# Mutations in a minibinder against ORF070

The target, ORF070: MTTSVADKPYLKIKSLIALKGTNQKEVAKAIGMSRSLLSIKINRINGRDFTTSEAKKLADHLNVKVDDFF

The starting binder: SNLSDDQKVVVLDALLNVIEKAADKGDEKIIKAVLNIIGEHFTLGDVFKVVQLEPKVGKKIKRVMKKLPPDDEIQDHKAAILTAAFPQ

Modelled complex:
């Protein structure tokens, strides 16, 4: 594991959102983040990433573990 | 954050020392306060890079996280930090 967190979109987060029957707009509202910022972080645009607090909130909202994002 | 990767190593190491001392005293309020500082300023990638640059901080993360009390908020922070430090 070298730089994989920084290199790729969070494809598993996209899958989890779909699996839970929700969408990025609803998730962003629930965790207190703009929809555009959530999309930027999910897609790792310009190396943007979730803080550990944001990851915690997202995992809690989706009823999963942060480990499931990888 | 505008901190360099080397500065992130120094800052995270210092914050972990504070958490460890608070855990040794059972001071959950200080533990939560410092975990929130980490949570607001360090990304998943920041934590990963710190551990890559300084494996000793990775060992400290493991040691300190084992000392944390069972409080739900604290355990959620612990899980996020451990996953960022040692992704699978």
């Amino acid at each position: 594991m070298t730089t994989s967190v920084a290199d790729k979109p969070y494809l598993k987060i996209k899958s989890l959102i779909a699996l839970k029957g929700t969408n990025q707009k609803e998730v962003a509202k629930a965790i207190g983040m703009s929809r555009s910022l959530l999309s930027i972080k999910i897609n790792r645009i310009n190396g943007r990433d979730f803080t550990t607090s944001e990851a915690k909130k997202l995992a809690d909202h989706l009823n999963v573990k942060v480990d499931d994002f990888f | 954050s505008n901190l360099s990767d080397d500065q992130k190593v120094v800052v995270l190491d210092a914050l972990l020392n504070v958490i460890e001392k608070a855990a040794d005293k059972g001071d959950e309020k200080i533990i939560k306060a410092v975990l929130n500082i980490i949570g607001e300023h360090f990304t998943l990638g920041d934590v990963f890079k710190v551990v890559q640059l300084e494996p000793k901080v990775g060992k400290k993360i493991k040691r300190v996280m084992k000392k944390l009390p069972p409080d739900d908020e604290i355990q959620d922070h612990k899980a996020a930090i451990l996953t960022a430090a040692f992704p699978q």

All structures and binding outcomes here are computed predictions, with no experimental measurement behind them.

## E40D+L44S+H77Y

Does E40D+L44S+H77Y compromise the starting design's binding?

Yes, predicted binding is severely compromised. The binder's Leu44, in helix 3, originally rests against target Thr52 and Ala55, while its Glu40 grazes target Thr51 and Ser53 and its His77 meets target Lys56. The variant cannot be placed reliably on the target. Losing leucine's hydrophobic bulk is a plausible cause, though the mutations are not separated here. The starting design remains the parent, the best design so far and the basis of the next variant.

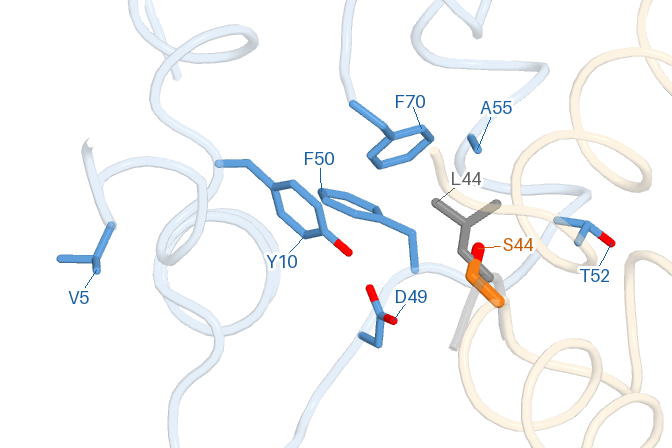
L44S is shown with the old side chain in gray, the new one in orange, and target residues including Phe50, Thr52 and Ala55 in blue. Here and below, any dashes link polar atoms that lie close in one sampled model; the text follows the consensus of the predictions, so the two can differ.

## L44A

Is binding impaired by L44A alone?

Yes, it is predicted to be greatly impaired, and the parent is kept. Besides its side-chain contacts, binder Leu44 makes a backbone-to-backbone hydrogen bond with target Phe50. Alanine could still form that bond, yet no convincing complex emerges, which suggests that the leucine side chain itself is needed.

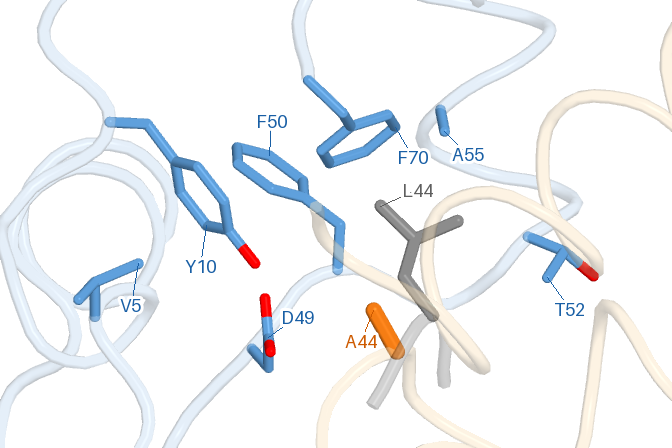
L44A is shown with target Phe50, Thr52 and Ala55.

## I38V+T43I+D76S

What does I38V+T43I+D76S do to binding?

It impairs predicted binding and is set aside. In the parent, the loop residue Thr43 lies along target Asp49, Phe50 and Thr51, binder Ile38 brushes target Thr52, and binder Asp76 contacts target Lys56. The variant has no dependable bound model. Isoleucine may suit that partly polar stretch less well than threonine, but either of the other mutations could be responsible.

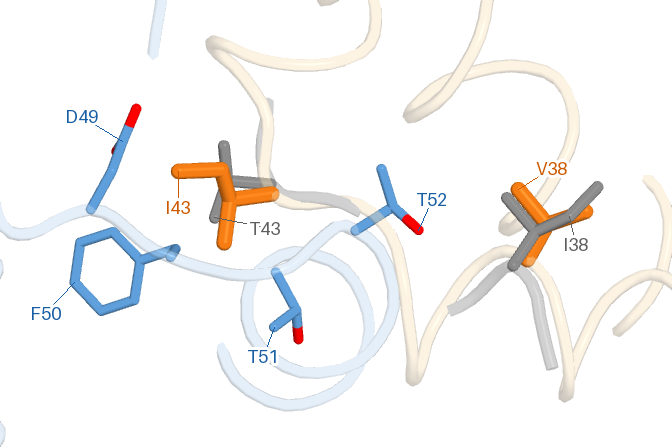
T43I and I38V are shown with target Asp49, Phe50, Thr51 and Thr52.

## G39Q

How would binding shift if the binder took on G39Q?

It is predicted to weaken sharply, so glycine stays. Gly39, in the binder's helix 2, hydrogen-bonds through its backbone to target Thr51 and Ser53. With glutamine, no clear binding mode is found. Having no side chain probably lets glycine bring the helix close enough for those bonds.

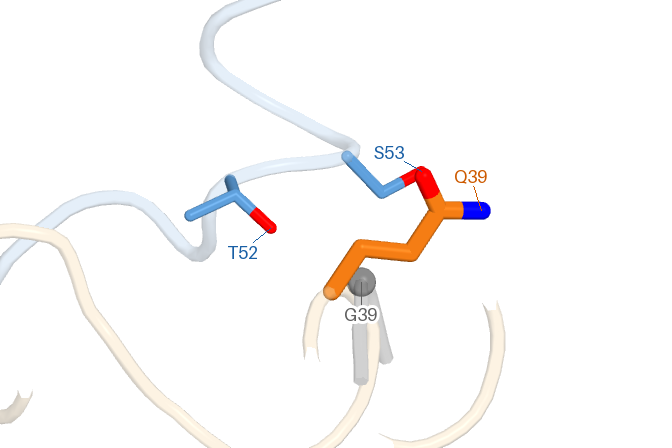
G39Q is shown with target Thr52 and Ser53.

## T83S

Can you tell whether T83S compromises binding?

It doesn't; it greatly strengthens predicted binding. Thr83, in the binder's helix 5, sits against target Val66, Asp67 and Phe70. Serine keeps the first two contacts and adds hydrogen bonds to the backbone and side chain of Asp67. Elsewhere, binder Leu44 gains contact with target Tyr10 and Phe70, and binder Pro87 also reaches Phe70. Removing threonine's methyl group seems to let the hydroxyl find its partner and the surfaces settle together. This variant becomes the parent.

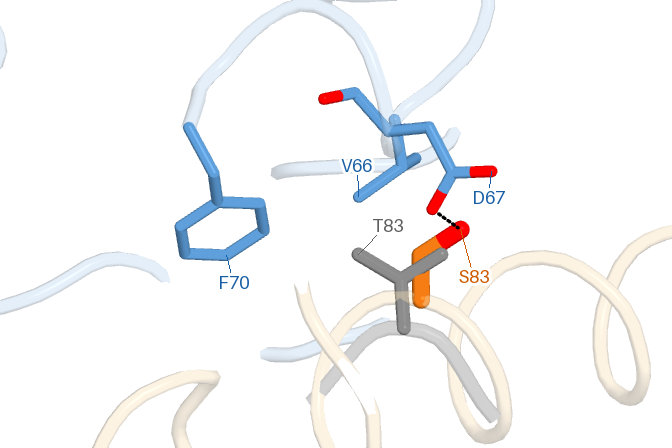
T83S is shown with target Val66, Asp67 and Phe70.

## L44V+A84W+Q88K

Is binding impaired by L44V+A84W+Q88K?

Yes, heavily so in the prediction, and the parent stands. Its Leu44 now nestles among target Tyr10, Thr52, Ala55 and Phe70, while its Ala84 and Gln88 only skim target Phe70 and Asp67, respectively. The variant's placement is uncertain. Valine may be too short to replace leucine, and tryptophan too large for alanine's space.

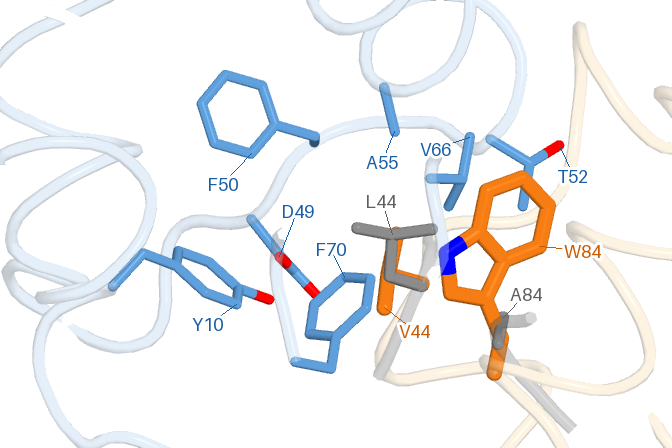
L44V and A84W are shown with target Tyr10, Thr52, Ala55 and Phe70.

## G45Y+F48R+S83N

Can you explain what G45Y+F48R+S83N does to binding?

It badly impairs modelled binding and is dropped. In the parent's helix 3, the Gly45 backbone hydrogen-bonds to target Asp49 and Phe48 leans on target Val5. In helix 5, Ser83 bonds to target Asp67. No trustworthy complex is obtained once all three change. Crowding at binder positions 45 and 83 is a reasonable guess, but the blame cannot be divided.

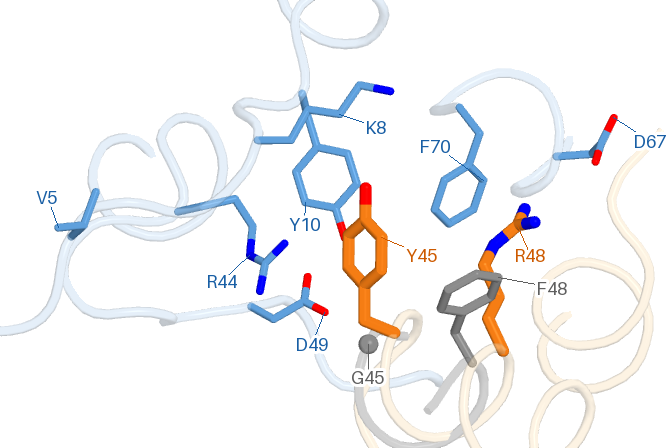
G45Y and F48R are shown with target Val5, Tyr10, Arg44 and Asp49.

## L44A in the T83S parent

How would binding shift if the binder took on L44A with Ser83 in place?

It would likely weaken drastically again, so leucine is retained. Alanine's methyl group can hardly span target Tyr10, Thr52, Ala55 and Phe70 as leucine does, and the model finds no settled position for the binder. The hydrogen bonds from binder Ser83 apparently cannot make up for that loss.

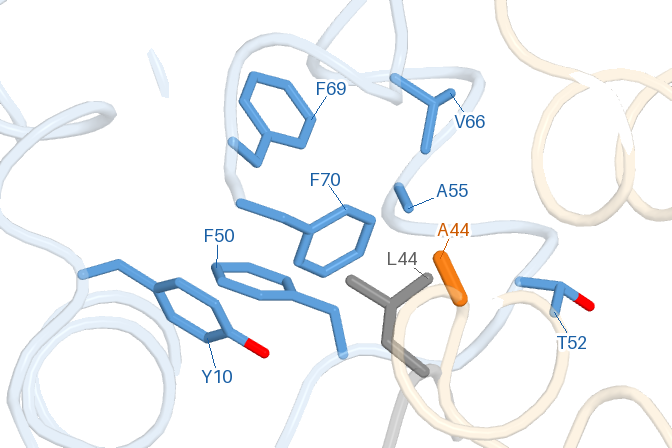
L44A is shown with target Tyr10, Thr52, Ala55 and Phe70.

## G39Q+K49T+S83M

Does G39Q+K49T+S83M compromise binding?

Yes, computed binding falls far below that of the parent, which is kept. Binder Gly39 and Ser83 both supply hydrogen bonds, whereas binder Lys49 has no lasting target contact. The variant yields no reliable complex. G39Q is very damaging alone in the starting design and may be enough here, though methionine also lacks the hydroxyl that serine offers target Asp67.

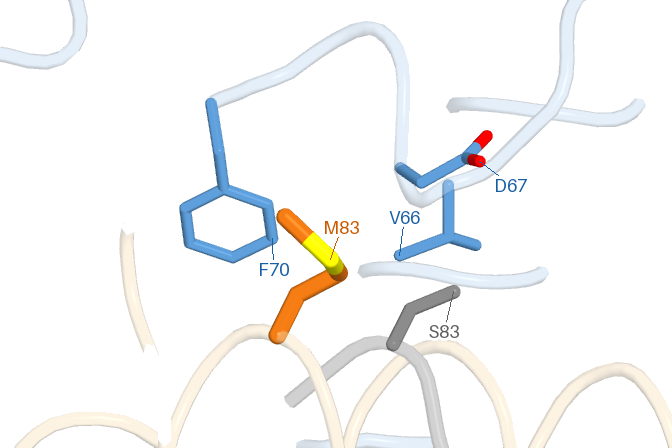
S83M is shown with target Val66, Asp67 and Phe70.

## L44N

Is binding impaired by L44N?

Yes, a large loss is predicted, and the parent is unchanged. Asparagine is close to leucine in size, but the binder no longer docks convincingly. Its polar amide is probably a poor match for target Tyr10, Ala55 and Phe70, suggesting that this site needs hydrophobic character as well as volume.

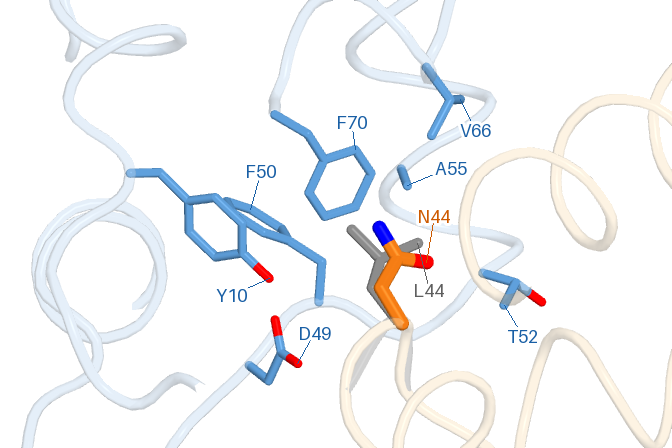
L44N is laid onto the parent's pose, with target Tyr10, Thr52, Ala55 and Phe70.

## S83Y

What effect does S83Y have on binding?

It strongly impairs predicted binding, so serine stays. Binder Ser83 fits against target Val66 and hydrogen-bonds to target Asp67, while the tyrosine variant has no well-defined bound arrangement. Tyrosine also has a hydroxyl, but carries it at the end of a large ring that probably cannot fit here.

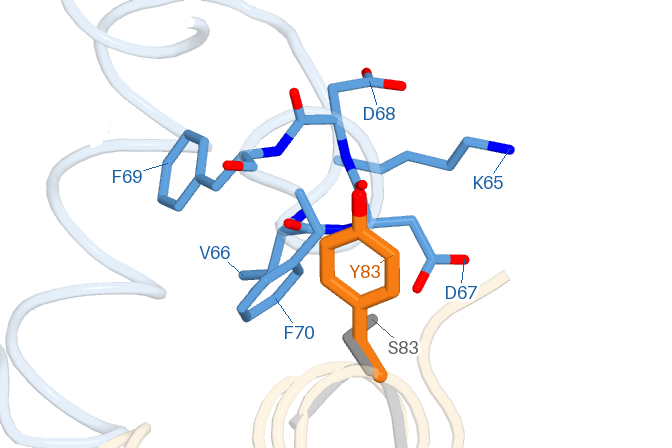
S83Y is laid onto the parent's pose, with target Val66, Asp67 and Phe70.

## F42N+V47E+D76S

How would binding shift with F42N+V47E+D76S?

It is expected to weaken greatly, and the variant is discarded. The parent's Phe42 shares a backbone hydrogen bond with target Thr52, its Val47 lightly touches the same residue, and its Asp76 meets target Lys56. The variant's contacts cannot be assigned with confidence. Making two hydrophobic residues polar might unsettle the binder's loop and helix 3, although no single mutation is isolated.

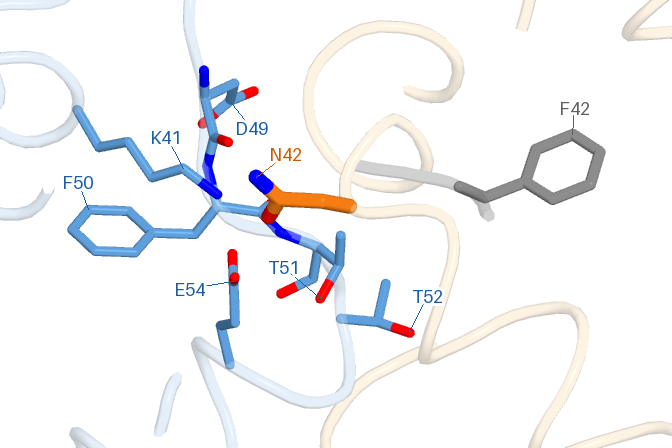
F42N is laid onto the parent's pose, with target Phe50, Thr51 and Thr52.

## A80V

Can you tell whether A80V compromises binding?

It doesn't; predicted binding strengthens. Ala80, in the binder's helix 5, only just reaches target Thr52 and Val66. Valine sits snugly against both and against target Lys56, which now also forms a salt bridge with binder Asp76. The added methyl groups appear to fill spare room at the interface. A80V joins T83S in the parent.

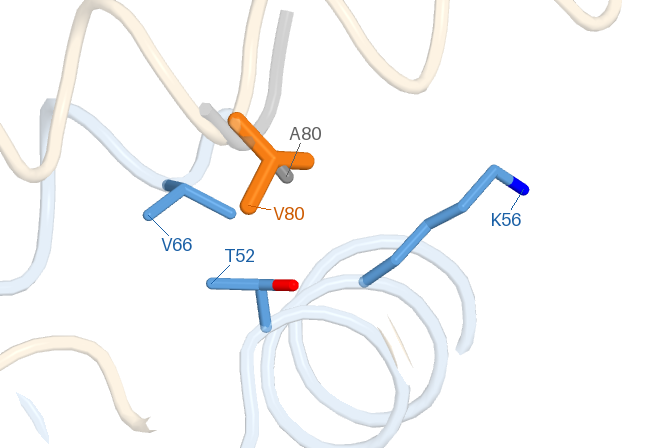
A80V is shown with target Thr52, Lys56 and Val66.

## K49R+M65F+D72K

Is binding impaired by K49R+M65F+D72K?

Not at all; it is predicted to be enhanced, and all three mutations pass into the parent. Binder Lys49, in helix 3, has no consistent partner, whereas arginine reaches target Ala6, despite lying near the like charge of target Arg44. Binder positions 65 and 72 make no regular target contact before or after. The new contact may help, but K49R is not tested alone and cannot take the credit.

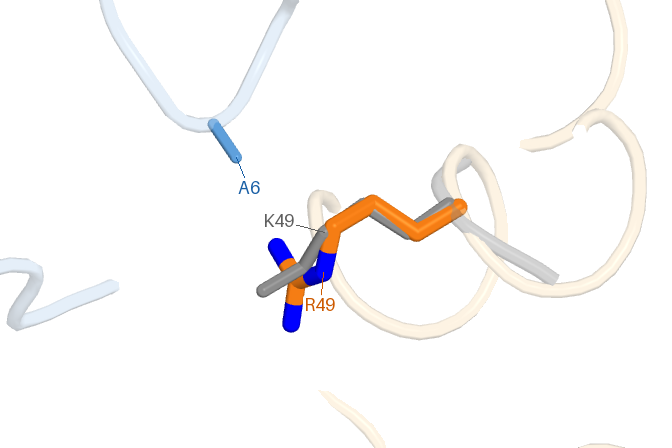
K49R is shown with target Ala6.

## F48K

What does F48K do to binding?

It leaves predicted binding about the same, so the parent keeps Phe48. The binder's phenylalanine rests on target Val5, and lysine gives up that contact without forming a stable new one. The contact therefore seems to contribute little.

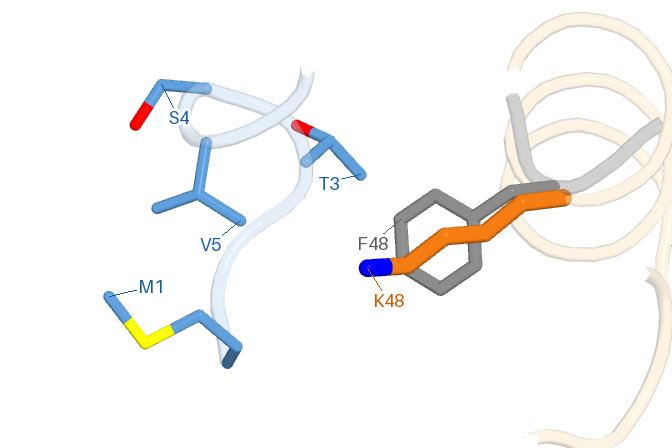
F48K is shown with target Met1, Thr3, Ser4 and Val5.

## I38M+L44P+R49K

How would binding shift if the binder took on I38M+L44P+R49K?

A steep decline is predicted, and the parent stays. Proline lacks both leucine's reach and a backbone NH, so it may disrupt the packing of binder position 44 and its hydrogen bond with target Phe50. The other mutations alter binder residues that brush target Thr52 and contact target Ala6. With no credible bound structure, L44P is only the leading suspect.

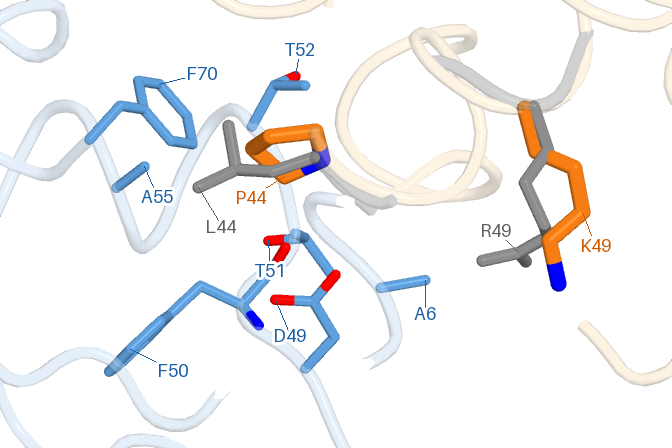
L44P and R49K are laid onto the parent's pose, with target Ala6, Phe50, Thr52 and Phe70.

## L44I

Does L44I compromise binding?

Yes, modelled binding is compromised, and leucine is kept. Binder Ile44 preserves the backbone bond to target Phe50 and the contacts with target Ala55 and Phe70, but loses those with Tyr10 and Thr52. The two side chains match in size and are both hydrophobic, so branching nearer the backbone probably makes isoleucine the poorer fit.

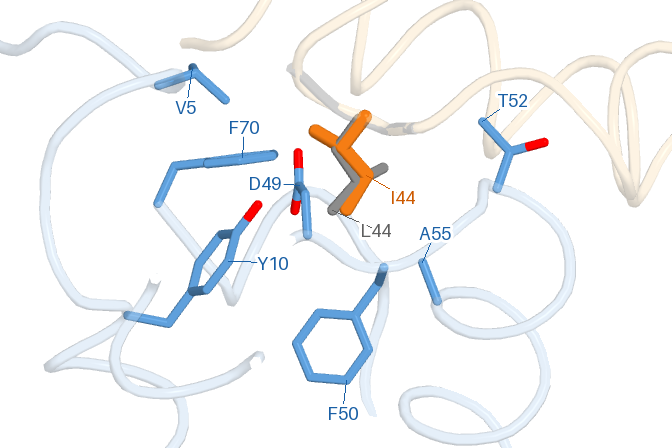
L44I is shown with target Tyr10, Phe50, Thr52, Ala55 and Phe70.

## F42M+F48D+D76Q

Is binding impaired by F42M+F48D+D76Q?

Yes, it is predicted to be impaired, and the variant is not adopted. Binder Met42 keeps the backbone bond to target Thr52, and binder Asp48 trades contact with target Val5 for a hydrogen bond to target Ser4. Binder Gln76 still touches target Lys56 but, being neutral, loses the salt bridge. That loss is a plausible cause, although the other mutations may contribute.

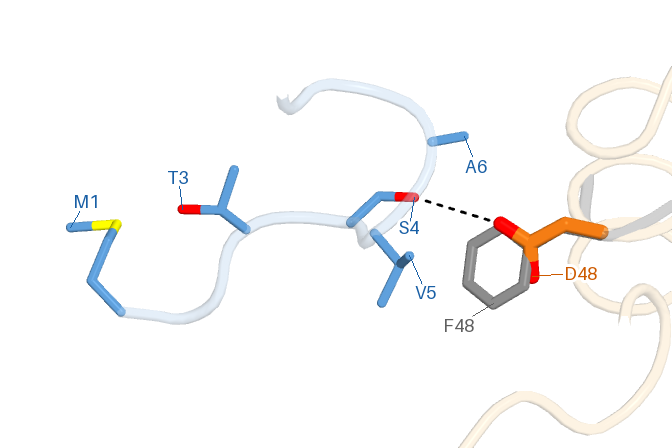
F48D is shown with target Thr3, Ser4, Val5 and Ala6.

## The design with K49R+M65F+D72K+A80V+T83S

The best design overall, predicted to bind far better than the start, is: SNLSDDQKVVVLDALLNVIEKAADKGDEKIIKAVLNIIGEHFTLGDVFRVVQLEPKVGKKIKRVFKKLPPDKEIQDHKAVILSAAFPQ

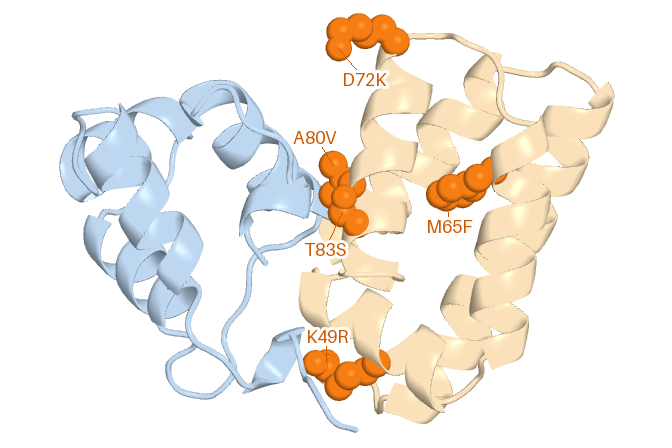
The whole final complex is shown with the target in pale blue, the binder in pale orange, and side chains that differ from the start as orange spheres.

## What ORF070 wants from a binder

The predictions favor a binder whose backbone at positions 39, 42, 44 and 45 hydrogen-bonds to the target stretch from Asp49 to Ser53. Glycine is preferred at 39, probably because it allows a close approach. Position 44 calls for leucine, which fits among target Tyr10, Thr52, Ala55 and Phe70 and outperforms smaller, polar and differently branched replacements.

Along the binder's helix 5, the predictions favor a small hydrogen-bonding serine at 83, facing target Asp67, and a compact hydrophobic valine at 80, against target Thr52, Lys56 and Val66. Binder Asp76, paired with target Lys56, and binder Arg49, beside target Ala6, also look useful, although their support comes only from combined mutations. Binder position 48 tolerates lysine in place of phenylalanine.

The changes to avoid, by these predictions, are replacing the binder's Leu44 and adding bulk at its positions 39 or 83. With less certainty, the same goes for enlarging its Gly45 or removing the charge of its Asp76.